Biochemist: The target is a group 1 truncated hemoglobin from Gammaproteobacteria: MRFLPLALAQAALLSLIACAQQPAQDASLYQDLGEQPGITRIVEGMLLNIAGDRRVVRHFEDIDIVRLRDKLVEQICVEAGGPCIYTGDSMEESHKGQQLTPSDFNALVENLQDAMDQQGIAVTAQNRLLARLAPMREQVIDR

The starting nanobody, numbered sequentially along its chain, is: EVQLVESGGGLVQAGGSLRLSCVASGIINDDNLLAWYRQPPGNERDWVATIFSELPREADSVKGRFTVSRDNAKNTLYLQMNSLEPEDTATYYCWDWTNRIWGQGTLVTVSS

Structural biologist: Every structure and binding outcome here is a computed prediction, not a measurement.

Biochemist: The first swap is W to F at position 97 in the binder's CDR3, where tryptophan rests against target A51 and V57. Is predicted binding gained or reduced?

Structural biologist: Gained, so this becomes the current lead. Phenylalanine touches the same residues, so the contacts don't explain the gain. Perhaps its smaller ring fits this nonpolar patch more comfortably.

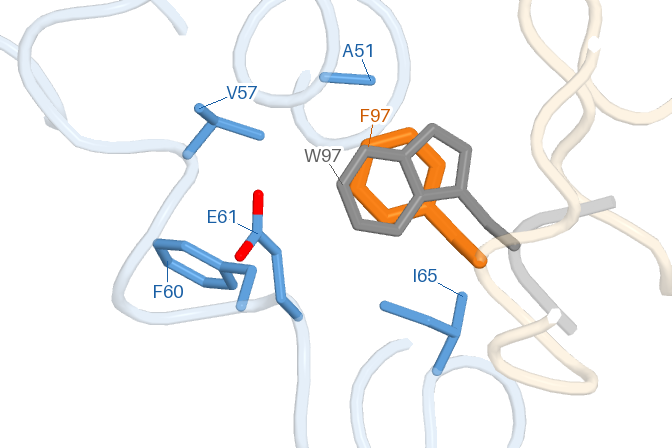
W to F at position 97 beside target A51 and V57, with the old side chain gray, the new one orange and target residues blue. Throughout, dashed lines are the polar contacts of just the one model drawn; the discussion ignores those that don't recur across predictions.

Biochemist: Next come T to P at position 50 and L to I at position 55, both in CDR2. The threonine touches target L48 and A51, and the leucine touches E44. Is this design predicted to bind worse than the current lead?

Structural biologist: Yes, much worse. Both new residues contact target L48, giving up A51 and E44. Binder W47 gains a hydrogen bond to the backbone of target G52, but binder S53 loses its bond to E44. Either proline's rigidity or isoleucine's branching might distort the loop.

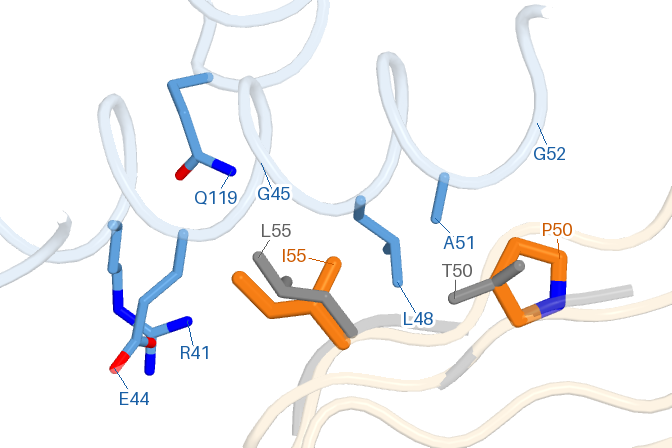
T to P at position 50 and L to I at position 55, near target E44, L48 and A51.

Biochemist: Take L to Y at position 33 in CDR1 with F to W at position 52 in CDR2. The leucine meets target L47, A51 and I65, and the phenylalanine meets E44, L47, I65 and R69. How does this alter modelled recognition?

Structural biologist: It worsens sharply. Tyrosine hydrogen-bonds to the backbone of target L47 and L48 but leaves A51, while tryptophan trades I65 for V66. Other contacts shift too, and binder S53 loses its hydrogen bond to target E44. The larger rings probably crowd the interface, though I can't separate their effects.

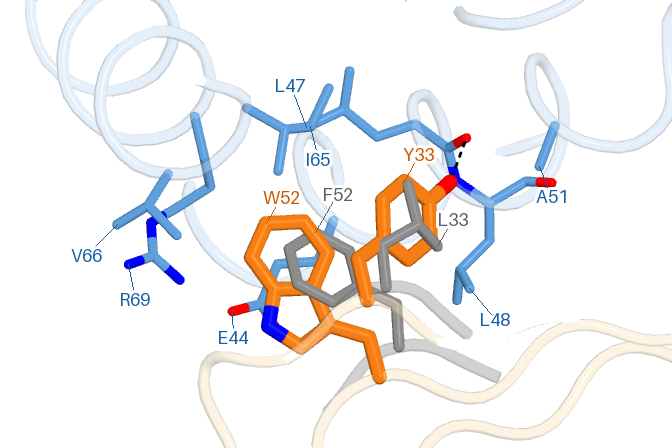
L to Y at position 33 and F to W at position 52, around target L47, L48, I65 and R69.

Biochemist: Would L to D at position 33, replacing the leucine against target L47, A51 and I65, be expected to bind less well than the current lead?

Structural biologist: Yes, far less well, and no reliable complex emerges. Burying a charge among nonpolar side chains would likely cost aspartate its water without supplying a partner.

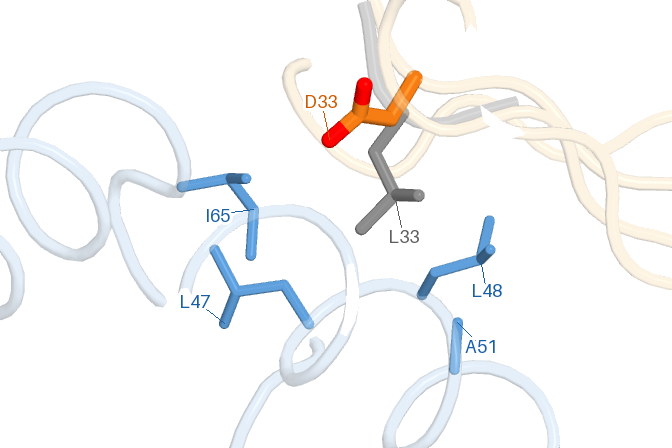
L to D at position 33, overlaid on the lead's pose near target L47, A51 and I65.

Biochemist: Consider L to T at position 55, where leucine lies against target E44. Does that make a weaker or stronger predicted partner?

Structural biologist: Weaker, it appears. Threonine touches target L48 instead. Binder S53 loses its hydrogen bond to E44, and binder R57 no longer rests against target N49. Isoleucine made the same shift, so leucine's shape may help seat CDR2 better than a side chain branching near the backbone.

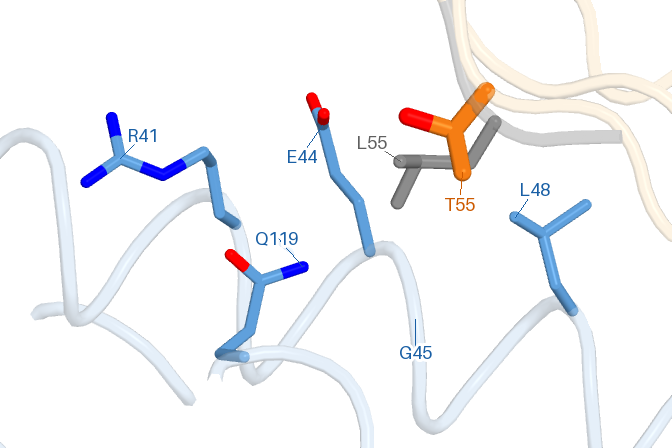
L to T at position 55, near target E44 and L48.

Biochemist: Now S to T at position 53 in CDR2, plus T to S at position 98 in CDR3. The serine hydrogen-bonds to target E44, and the threonine grazes I65 and V66. Is computed binding gained or reduced?

Structural biologist: Reduced. Binder T53 keeps the hydrogen bond and also leans on E44, while S98 only brushes I65. These small changes don't clearly explain the loss or show which swap causes it.

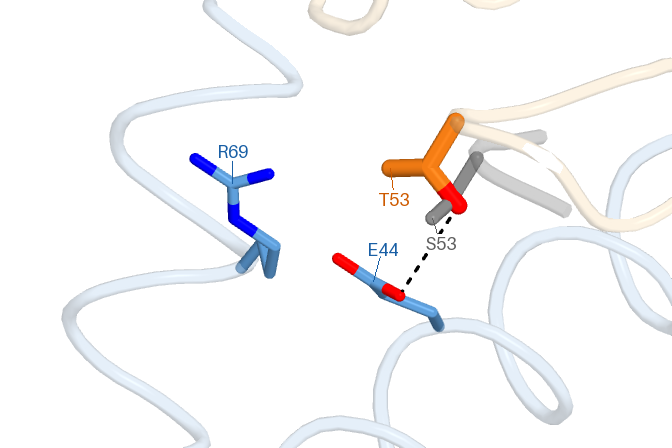
S to T at position 53, with target E44 and R69.

Biochemist: What about L to W at position 33 with F to Y at position 97? The leucine contacts target L47, A51 and I65, and the phenylalanine contacts A51 and V57. Is predicted binding worse than the current lead's?

Structural biologist: Yes, far worse, with no trustworthy binding geometry. Tryptophan may be too bulky at 33, or tyrosine's hydroxyl may sit badly on a nonpolar patch.

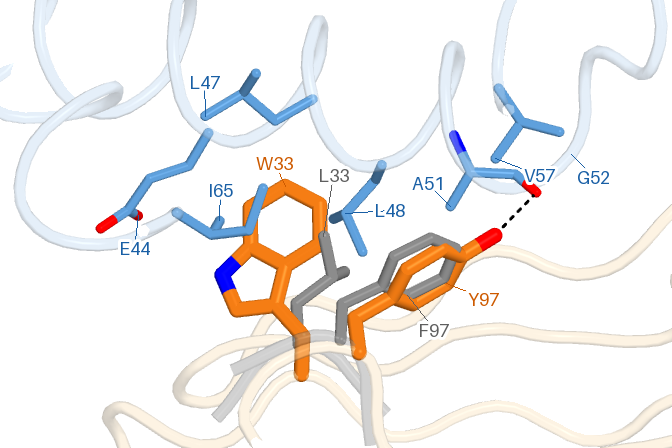
L to W at position 33 and F to Y at position 97, near target L47, A51, V57 and I65.

Biochemist: Another design pairs L to Y at position 33 with L to G at position 55. Those leucines meet the target's L47, A51 and I65 patch and its E44, respectively. What happens to predicted recognition?

Structural biologist: It deteriorates greatly, and the binder's placement is uncertain. Tyrosine could crowd the patch, while glycine removes a side chain and may loosen CDR2.

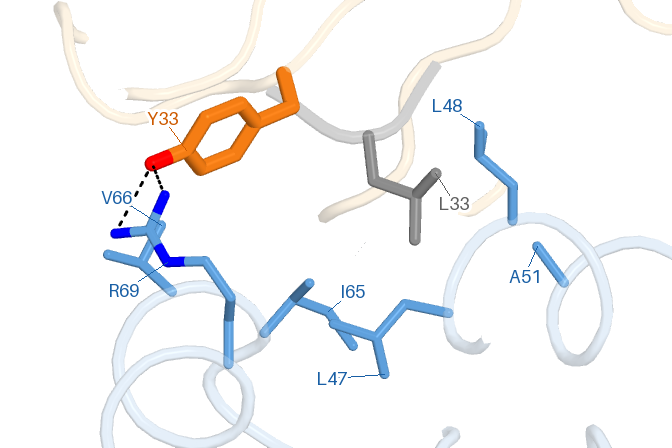
L to Y at position 33, among target L47, L48, A51 and I65.

Biochemist: Suppose L to W at position 33 comes with S to F at position 53. That replaces the leucine on target L47, A51 and I65 and the serine bonded to E44. Would it be expected to bind less well?

Structural biologist: Yes, much less well, without a dependable pose. Phenylalanine cannot supply serine's hydrogen bond, and either large ring could obstruct the fit.

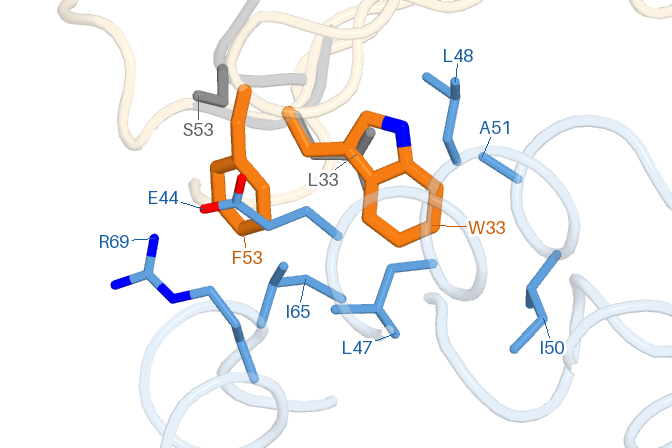
L to W at position 33 and S to F at position 53, overlaid on the lead's pose near target E44, L47 and I65.

Biochemist: With only L to V at position 33, again facing target L47, A51 and I65, is the binder a weaker or stronger partner in the predictions?

Structural biologist: Much weaker, it appears, and no convincing complex forms. Valine is nonpolar but shorter, so the site seems to need leucine's reach and shape as well as its hydrophobicity.

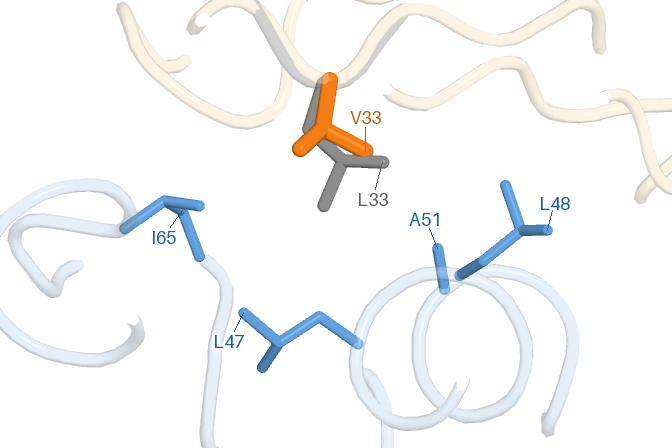
L to V at position 33, overlaid on the lead's pose beside target L47, A51 and I65.

Biochemist: Next are D to W at position 31 in CDR1 and F to M at position 52. The aspartate touches target V66 and forms a salt bridge with R69. The phenylalanine contacts E44, L47, I65 and R69. Is modelled binding gained or reduced?

Structural biologist: Greatly reduced, and the pose is unreliable. The pair removes both a complementary charge and a flat aromatic surface, and either loss could matter.

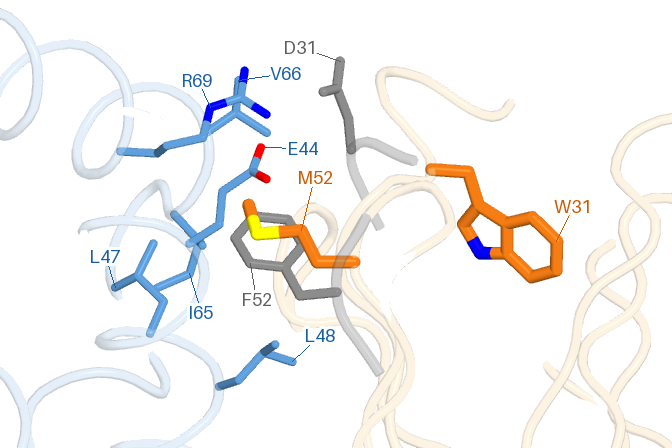
D to W at position 31 and F to M at position 52, near target L47, I65, V66 and R69.

Biochemist: Does T to R at position 98, where threonine just brushes target I65 and V66, leave predicted binding worse than the current lead's?

Structural biologist: No, it is about equivalent, so the lead stays. Arginine settles against V66, while binder R57 loses its packing against target N49. Position 98 probably lies near the rim, with room for a long charged side chain.

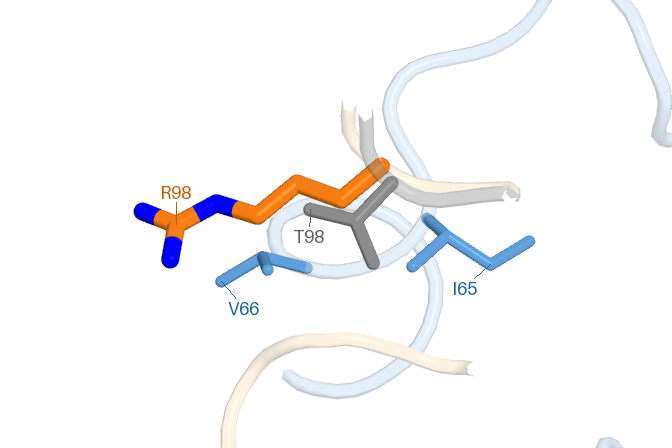
T to R at position 98, beside target I65 and V66.

Biochemist: Take F to R at position 52 and S to D at position 53. The ring meets target E44, L47, I65 and R69, and the serine hydrogen-bonds to E44. How does computed recognition change?

Structural biologist: It worsens severely, with no credible pose. Like charges may repel, since the new arginine would sit near target R69 and the aspartate near E44.

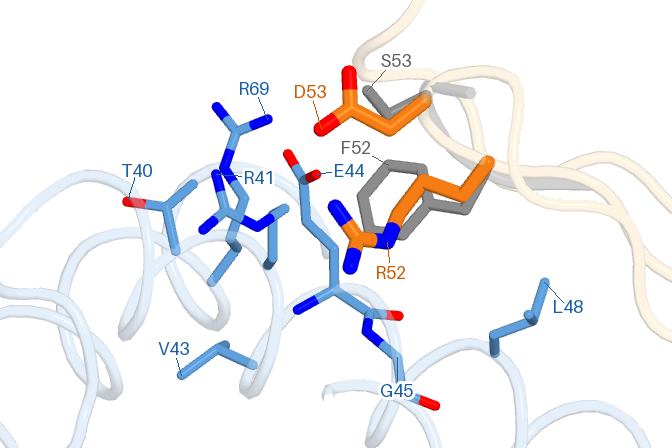
F to R at position 52 and S to D at position 53, overlaid on the lead's pose near target E44 and R69.

Biochemist: Would D to Y at position 31 alone, replacing the aspartate that touches target V66 and pairs with R69, be expected to bind less well?

Structural biologist: Yes, far less well, and the binder can't be placed reliably. Tyrosine, like tryptophan earlier, is bulky and uncharged, which suggests this spot favors a small acidic partner for R69.

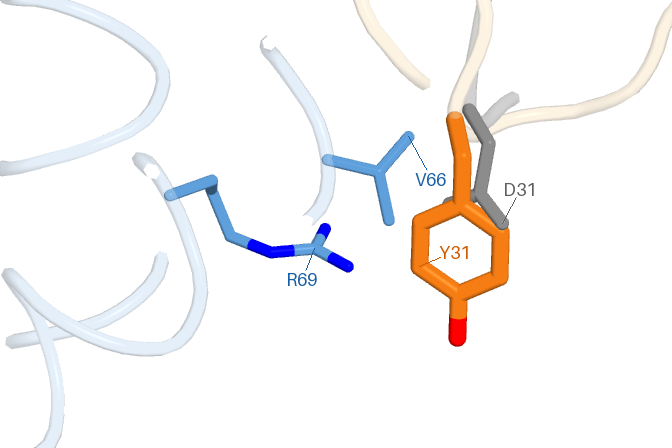
D to Y at position 31, with target V66 and R69.

Biochemist: Now R to K at position 100 in CDR3. In the current lead, arginine touches target E61 and D62 and hydrogen-bonds to the D62 backbone. Is this a weaker or stronger predicted partner?

Structural biologist: Much stronger, it appears, and it becomes the current lead. Lysine keeps the E61 contact and bonds to the backbone of target I63 instead. Binder F97 now reaches target F60, although binder Y37 loses a hydrogen bond to the target's A51 backbone. Lysine's smaller tip may let CDR3 settle closer while retaining positive charge beside this acidic loop.

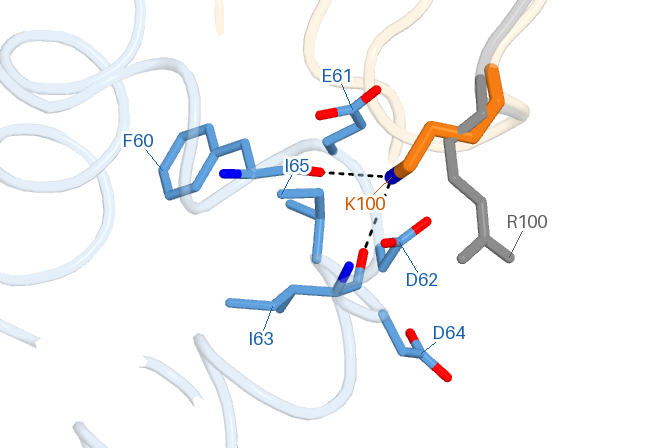
R to K at position 100, near target F60, E61, D62 and I63.

Biochemist: On that lead come P to T at position 56 in CDR2 and T to N at position 98. The proline grazes target L48, and the threonine grazes I65 and V66. Is predicted binding gained or reduced?

Structural biologist: Gained, and both swaps carry forward. Binder T56 still only skims L48, but N98 and F97 now lie against target I65. Better coverage of I65 may explain it, though neither swap can take the credit alone.

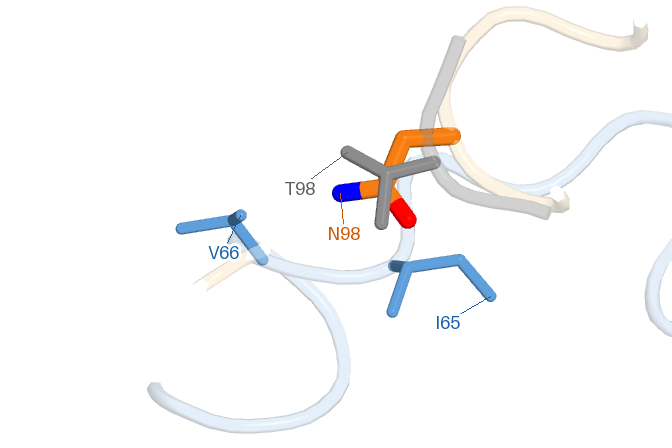
T to N at position 98, beside target I65 and V66.

Biochemist: Then there is R to G at position 57 in CDR2. Arginine contacts target L48 and N49 and hydrogen-bonds to the N49 backbone. Is predicted binding worse than the current lead's?

Structural biologist: No, it is about the same, and the lead stays. Glycine keeps only a faint touch on L48, so arginine's contacts apparently contribute little overall.

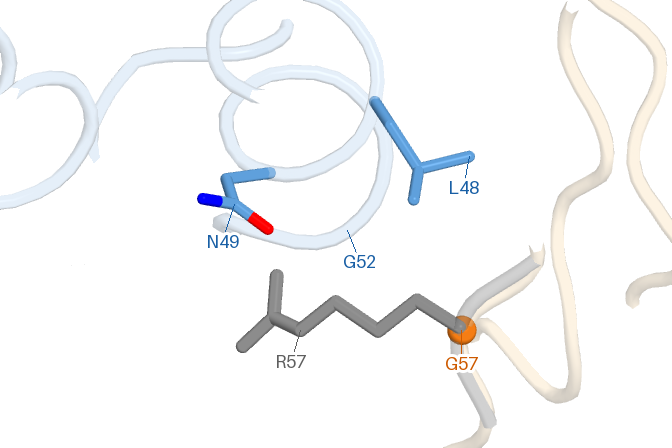
R to G at position 57, near target L48 and N49.

Biochemist: Which design is best overall?

Structural biologist: The one carrying T56, F97, N98 and K100. It has a confidently modelled interface and is predicted to bind far better than the start: EVQLVESGGGLVQAGGSLRLSCVASGIINDDNLLAWYRQPPGNERDWVATIFSELTREADSVKGRFTVSRDNAKNTLYLQMNSLEPEDTATYYCWDFNNKIWGQGTLVTVSS

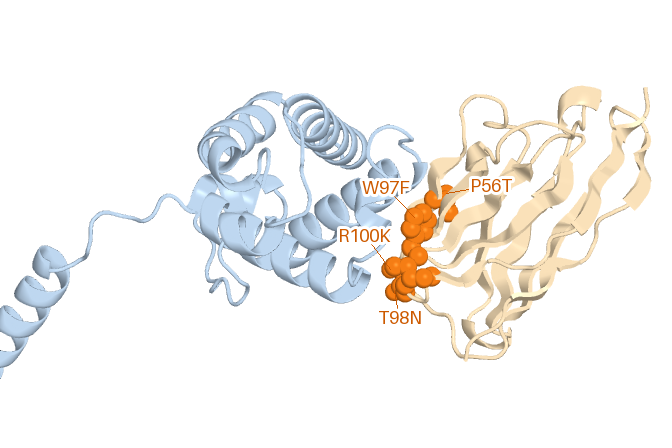
The final complex, with the target pale blue, the binder pale orange and side chains differing from the start as orange spheres.

Biochemist: So what does this target want from a binder?

Structural biologist: The predictions favor closely fitted nonpolar side chains bordered by polar partners. Binder L33 covers target L48, A51, F60 and I65 in the final model, and F97 covers A51, V57, F60 and I65. Binder F52 meets target L47 and I65, though it is never swapped alone.

Around that core, they favor aspartate at binder position 31 for target R69, serine at 53 and leucine at 55 for E44, and lysine at 100 beside E61 and the I63 backbone. Positions 57 and 98 look more forgiving, and the T56 and N98 pair is favored.

Avoid shortening or charging position 33, putting a large ring at 31, or using threonine at 55. Large rings at 33 and charges at 52 and 53 also fare badly, though that evidence comes only from paired swaps.